Mutations in a minibinder directed at an NTF2 fold domain-containing protein

Target, from Alphaproteobacteria: MVSIRCIIPLVILSSCQAPADYRYDGAESEPSKEMVETYKPAGGYVRTPEMAAKIAGIYGVEYYGQQTIDEQKPLLVSKAGTIWIVKGSFPDDPNLKGGVFEIRISAANGEVLGMIHGR

Starting binder, 90 residues: MIEDLIRLLERYYELIRVSEDPEGAANEFFDIFFEEVEKVLPEPVAFQLESAYNRYYLKKKERGADPENIKKQFEEFYESALAILEAAAA

Co-folded model of the target and the binder:
């Protein structure tokens, strides 16, 4: 009695892949900059050290790879005025190469102000 | 350019596998390799290779520098470095 449970074969593709979280919808013309904000948080859109670390991780993994960034965890977060500074952790050993990942992020709007590794 | 680094990596991997002084051969390789890496490869690729070296170094420091441990740790570096270089060449 296989016919009782005969589900449409098309399900095979959907059962093997996670649904997409987004779709690229093509390029647009340069948008108007006259955007009306209904909410502007005091201290900026990057409100917490956790948000700063998440942003840093996205960029770090994209440019340096998951394994490299995982090995520098926990990420160390500090704030200088309106700038989040996120650094990797690294043993204090002069024979190691490359130093730590560091990224600086605007608290106001999440802009990446710089990203380096070194020392 | 990347192919030259891959050839260098493969040549030293074979030399180290049969060496009576694998630590010395590995140190020679790392000096030559990273001089070229830091000169010619993009910063993100160089950082990944430096991270692979750090894994080798830290395991050597933790587990000791006897020849068999060195050969095993260099093999792990070789596999990581080859993957990084091949991805960069694609």
């Amino acid at each position: 009695m296989v016919s009782i449970r005969c589900i449409i074969p098309l399900v095979i593709l959907s059962s093997c892949q996670a649904p997409a979280d987004y779709r690229y919808d093509g390029a647009e013309s340069e948008p108007s900059k006259e955007m009306v904000e209904t909410y502007k948080p005091a201290g900026g859109y990057v409100r917490t050290p956790e948000m700063a670390a998440k942003i840093a991780g996205i960029y770090g993994v994209e440019y340096y790879g998951q394994q490299t960034i995982d090995e520098q965890k926990p990420l160390l977060v500090s704030k200088a005025g309106t700038i989040w500074i996120v650094k990797g952790s690294f043993p204090d050993d002069p024979n190691l190469k490359g130093g730590v990942f560091e990224i600086r992020i605007s608290a106001a709007n999440g802009e990446v102000l710089g990203m380096i590794h070194g020392r | 350019m990347i192919e030259d680094l891959i050839r260098l990596l493969e040549r030293y991997y074979e030399l180290i596998r049969v060496s009576e002084d694998p630590e010395g051969a590995a140190n020679e390789f790392f000096d030559i390799f990273f001089e070229e890496v830091e000169k010619v490869l993009p910063e993100p690729v160089a950082f990944q290779l430096e991270s692979a070296y750090n894994r080798y170094y830290l395991k050597k420091k933790e587990r000791g520098a006897d020849p068999e441990n060195i050969k095993k740790q260099f093999e792990e570096f070789y596999e990581s470095a080859l993957a990084i270089l091949e991805a960069a060449a694609a």

The binder's third helix lay across the target's helical residues Y64, Q67, T68 and E71, its strand residue H117, and a loop spanning D93 to G98. All structures and binding outcomes here were predicted, not measured. Each variant was made from, and compared with, the best design so far, called the working design. Mutations always refer to the binder and lie in its third helix unless noted.

1. The binder with Q48R/R55L was predicted to match the working design. R48 kept glutamine's contact with target Y64 and added hydrogen bonds to the backbone of E62 and Y63, while L55 gave up a salt bridge to target E71. Gain and loss may have cancelled, and neither mutation was kept.

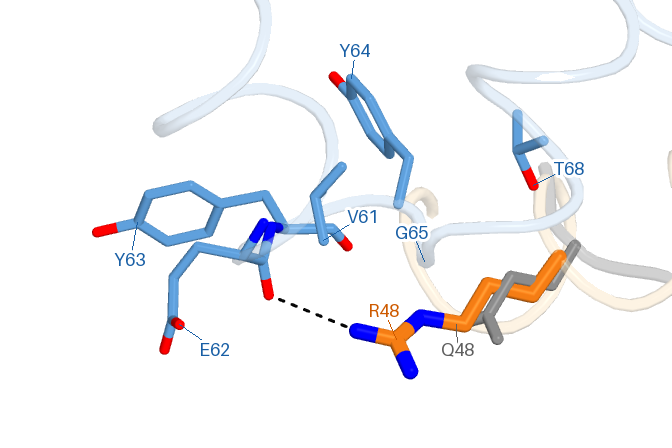
Q48R near target E62, Y63 and Y64, with the old side chain gray, the new one orange and target residues blue. Here and below, any dashes link polar atoms that lie close in one sampled model; some don't hold up in repeat predictions, and the text doesn't count them.

2. With P44G/Y57F, the binder was predicted to bind far less readily, and could not be placed reliably on the target. P44 had rested against target Y64, and Y57 had hydrogen-bonded to target D93 and N95. Glycine offers no side chain and phenylalanine no hydroxyl, so either could have been responsible.

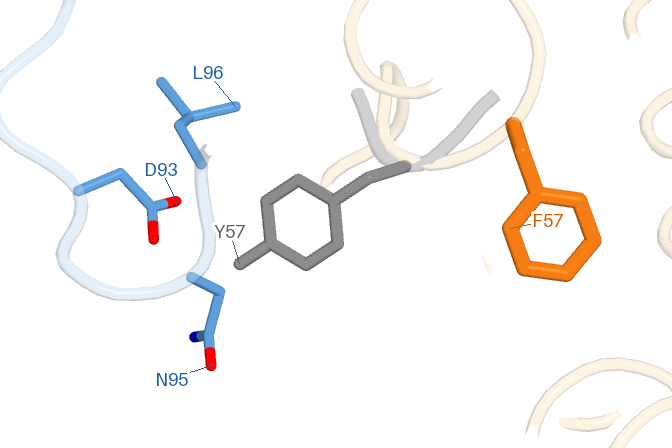
Y57F near target D93, N95 and L96, overlaid on the earlier design's pose.

3. For the F34Y/F47D variant, predicted binding weakened and the binding position became uncertain. F34, in the second helix, had touched target K97, while F47 had sat among target Y64, T68, G98 and H117. Burying a charge there was plausibly the greater cost.

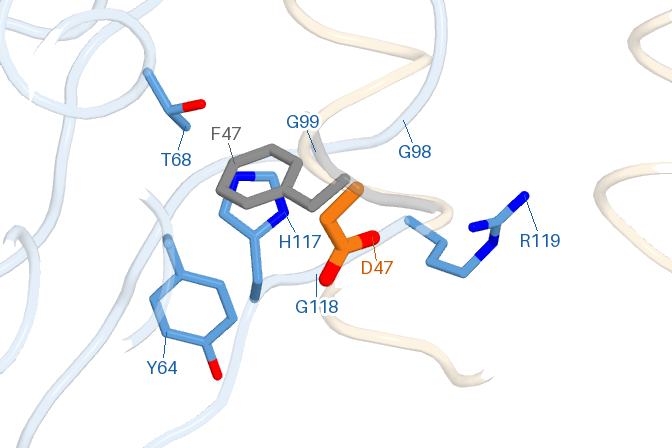
F47D among target Y64, T68, G98 and H117.

4. The E43D/Q48R/Y53F mutant was expected to bind about as avidly as the working design. The shorter D43 still hydrogen-bonded to target H117 but lost Y64, and R48 again reached the target backbone. F53 lay against target K97 as tyrosine had, suggesting that the hydroxyl was dispensable. The starting binder remained the working design.

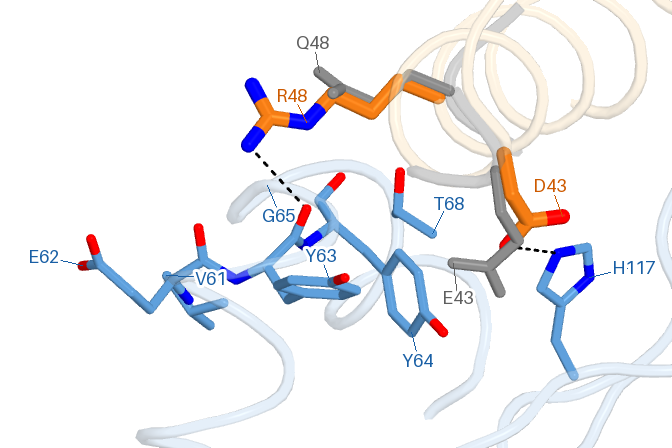
Q48R and E43D near target E62, Y63, Y64 and H117.

5. The computed effect of F47Y/E50R on binding was negative. Y47 hydrogen-bonded to target Q72 and the backbone of G99 and F101, but left T68 and G98. R50 lacked glutamate's hydrogen bond to target H117 and put a positive charge beside K97. Binder E43 and P44 also lost target Y64, so the new bonds apparently did not cover the losses.

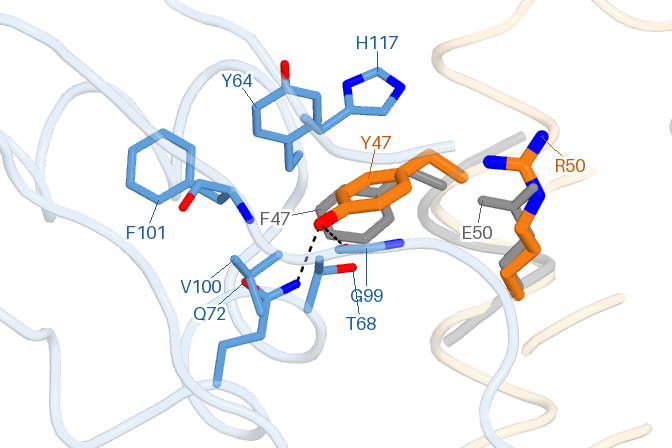
F47Y and E50R with target Y64, Q72, G99, F101 and H117.

6. Carrying F34E/P44V/L58M, the binder formed a weaker predicted interaction. E34 gained a salt bridge to target K97, while V44 and M58 kept their predecessors' partners, Y64 and L96. However, binder E43 lost target Y64 and binder F47 lost T68, hinting at a poorer fit that could not be traced to one mutation.

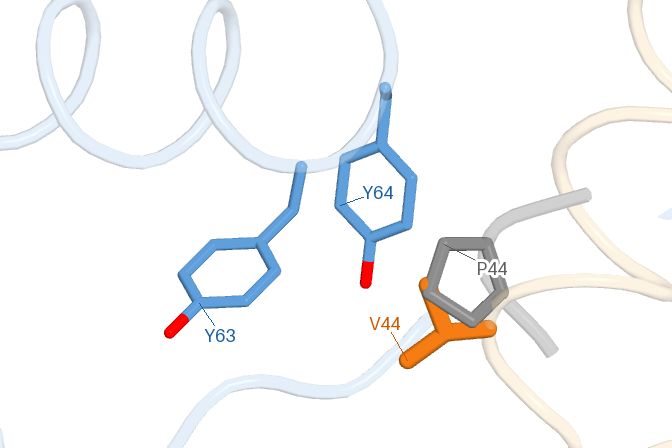
P44V beside target Y63 and Y64.

7. The binder with E50H/Y57M underperformed the working design in prediction. H50 stayed against target K97 and G98 but made no hydrogen bond to H117. M57 touched only target N95, whereas tyrosine had also covered D93 and L96 and hydrogen-bonded to the loop. Either loss of polar contact could account for the decline.

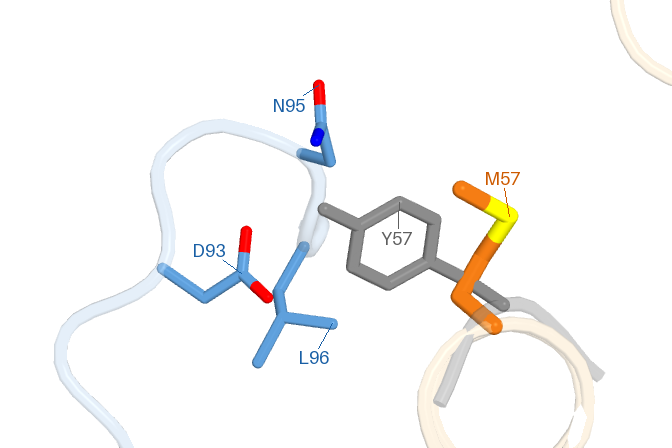
Y57M near target D93, N95 and L96.

8. With E43D/Y53P/Y57F, the binder was expected to bind much less readily, and no dependable arrangement emerged. E43D had been tolerated in variant 4, which pointed to the other mutations. Proline in place of the ring beside target K97 probably distorted the helix, and F57 again lacked the hydroxyl that had engaged target D93 and N95.

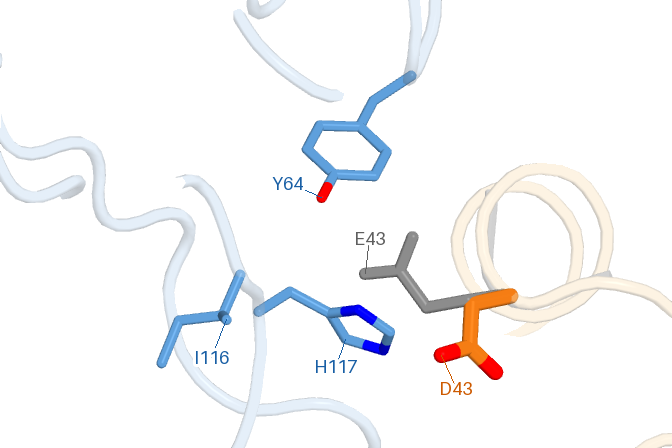
E43D near target Y64, I116 and H117, overlaid on the earlier design's pose.

9. For the F47L/S51G variant, the computed strength of binding fell. L47 retained target Y64 and H117 but not T68 or G98, and G51 lost serine's contact with T68. Binder E43 also lost its hydrogen bond to target H117. Uncovering T68, or loosening the helix with glycine, may have contributed.

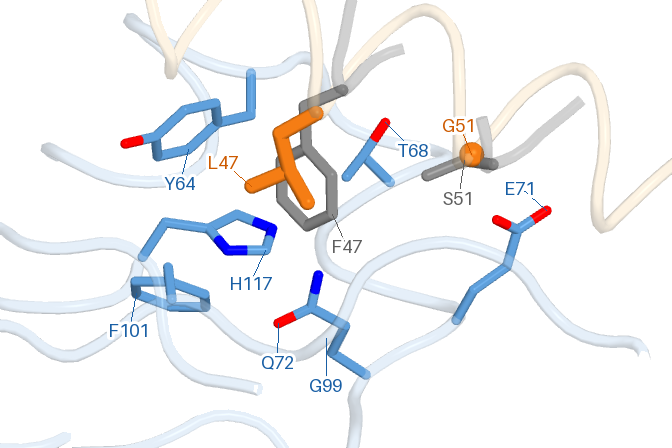
F47L and S51G near target Y64, T68, E71 and H117.

10. The F47Y/N54W mutant was predicted to bind far less avidly, with no clear placement on the target. N54 had nestled against target L96 and hydrogen-bonded to the backbone of K97, a niche probably too tight for tryptophan. Y47 may have added to the crowding.

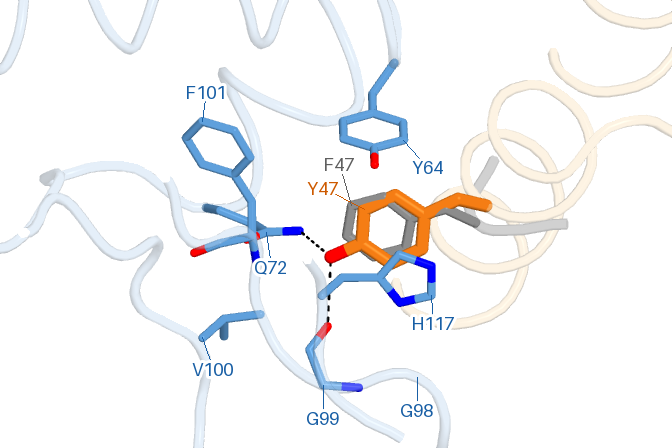
F47Y among target Y64, Q72, G98, F101 and H117.

11. The computed outcome of E28K/F47V/Q48R was positive for binding. Position 28, in the second helix, stayed clear of the target. The small V47 touched target Y64 and H117, and R48 hydrogen-bonded to the backbone of E62 and Y63. Binder S51 and R55 gained hydrogen bonds to target E71 and Q67, while binder E50 now formed a salt bridge with R119. Valine may have let the helix settle differently, although its effect was not isolated. This became the working design.

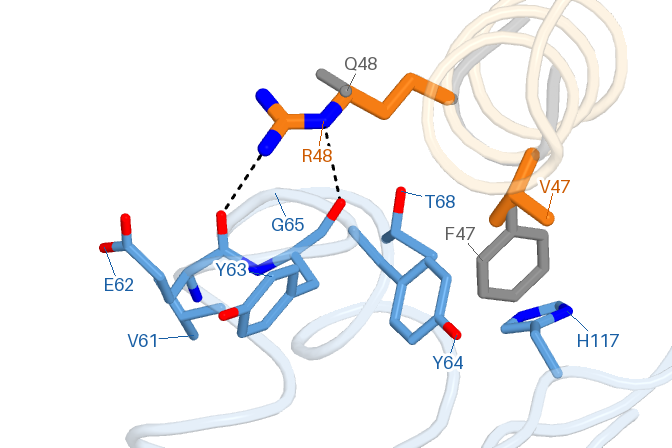
F47V and Q48R near target E62, Y63, Y64 and H117.

12. Carrying V47K/E50L, the binder formed a much weaker modelled interaction. K47 reached the backbone of target G98 and G118, but brought a charge into a spot that had held nonpolar side chains. L50 still touched target K97 but lost the salt bridge to R119. Together they made the binder more positive opposite a basic patch, a likely penalty.

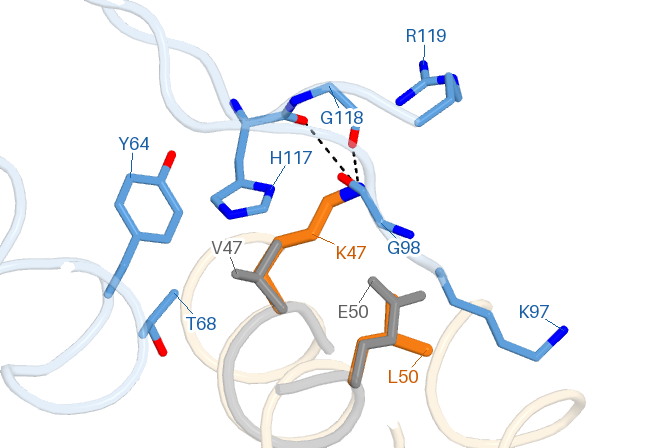
V47K and E50L near target K97, G98, H117, G118 and R119.

13. The binder with R55N/Y57E/K61Y was predicted to fall far short of the working design, and its position was unresolved. The mutations removed the arginine paired with target E71, the tyrosine against the loop, and the lysine paired with target D93. E57 would also have set a negative charge near D93, probably repelling it.

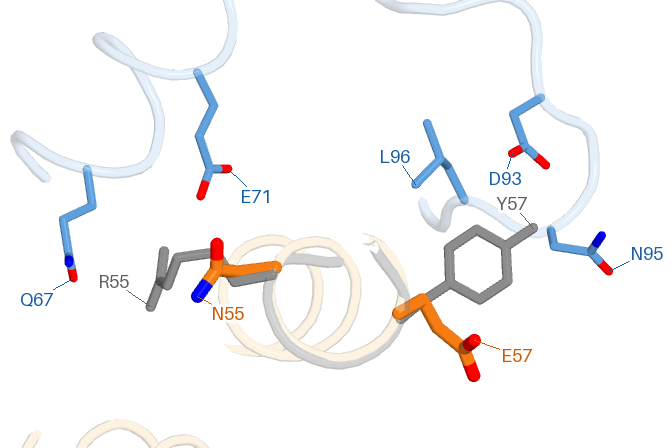
Y57E and R55N near target Q67, E71, D93, N95 and L96, overlaid on the earlier design's pose.

14. With A46W/R55L, the binder was expected to bind about as before. A46 had only grazed target R119, and tryptophan found no lasting partner. L55 lay against target Q67 without arginine's polar bonds, while binder N54 gained a hydrogen bond to E71, perhaps in compensation. Neither mutation was retained.

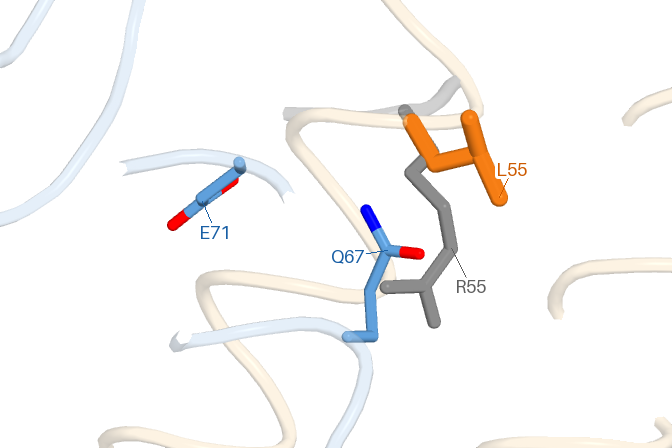
R55L beside target Q67 and E71.

15. For the R55L/Q73E variant, predicted binding strengthened. L55 only brushed target Q67, and position 73, in the fourth helix, made no persistent contact. Binder V47, R48 and S51 gained contacts with target T68, G65 and Q67, respectively, suggesting closer seating. Because R55L had appeared in two neutral variants, it could not be credited alone. Both mutations were carried forward.

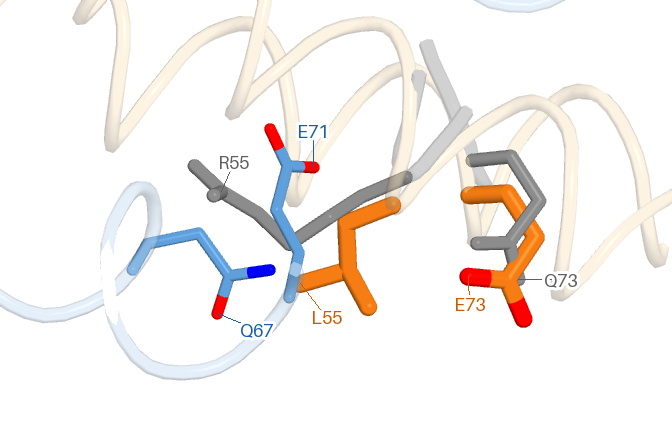
R55L and Q73E, with target Q67 and E71.

16. The M1G/A46I mutant was predicted to bind more avidly than the working design. The N-terminal residue did not engage the target, and I46, like alanine, only skimmed target R119. Binder E38, in the second helix, gained a salt bridge to R119, but the mutated residues' own contacts did not explain the improvement. This became the working design.

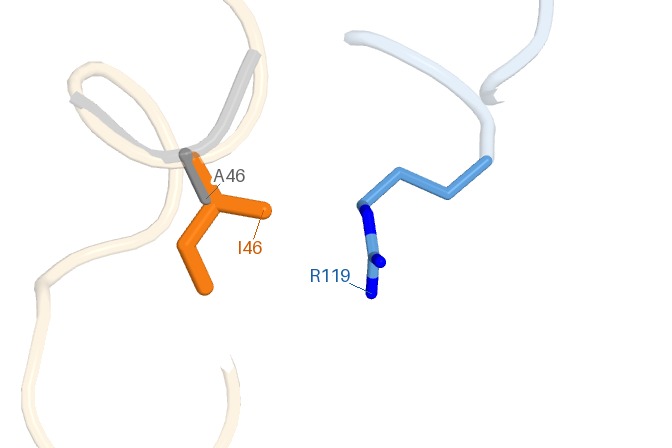
A46I beside target R119.

17. The computed effect of E38R/E43R was unfavorable for binding. R43 hydrogen-bonded to the backbone of target H117 and G118, where glutamate had made little contact. However, R38 lost the salt bridge to target R119 and came near the like-charged K97, and binder E50 also lost its bridge to R119. The basic patch appeared to prefer acidic partners.

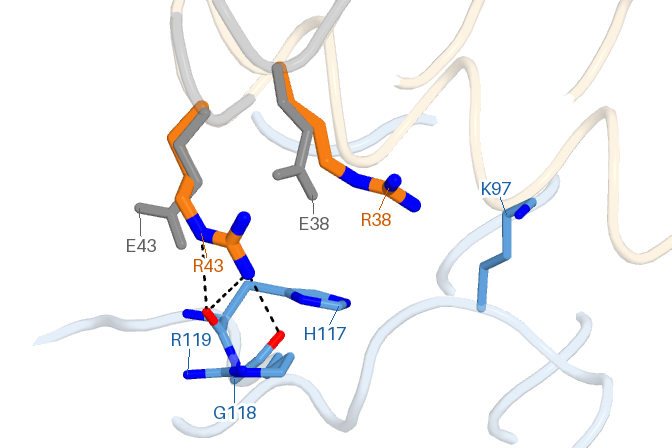
E43R and E38R near target K97, H117, G118 and R119.

The best design overall was variant 16, which carried M1G/E28K/A46I/F47V/Q48R/R55L/Q73E. It had a confidently modelled interface and was predicted to bind far better than the starting binder.

Final binder: GIEDLIRLLERYYELIRVSEDPEGAANKFFDIFFEEVEKVLPEPVIVRLESAYNLYYLKKKERGADPENIKKEFEEFYESALAILEAAAA

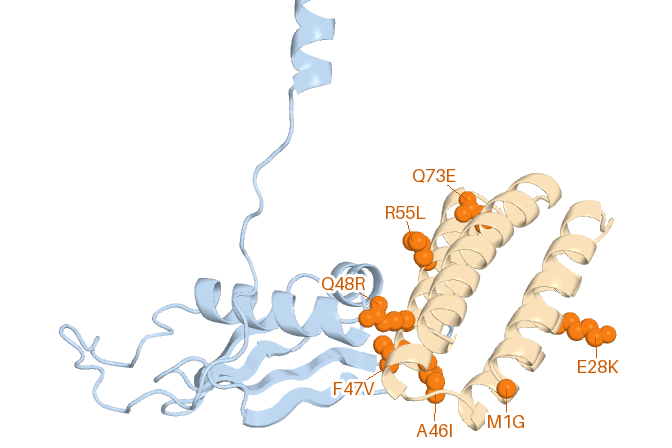
The final complex, with the target pale blue, the binder pale orange and side chains that differ from the start as orange spheres.

The predictions favored a binder whose third helix carried most of the interface, although no mutation was tested alone. Against the target's helical residues, they favored P44 on Y64, a compact nonpolar V47 among Y64, T68 and H117, a long R48 reaching the backbone of E62, and a small polar S51 bonding to T68 and E71. Leucine sufficed at binder position 55. Along the target loop, the favored design kept aromatic F34 and Y53 against K97, N54 bonded to that residue's backbone, Y57 hydrogen-bonded to D93 and N95, L58 on L96, and K61 paired with D93. Opposite target R119, it placed the acidic E38 and E50.

The predictions disfavored every variant that replaced binder E50 or Y57. They also argued against a charge or tyrosine at position 47, positive charge facing target K97 and R119, great bulk at position 54, and new glycine or proline in the binding helix.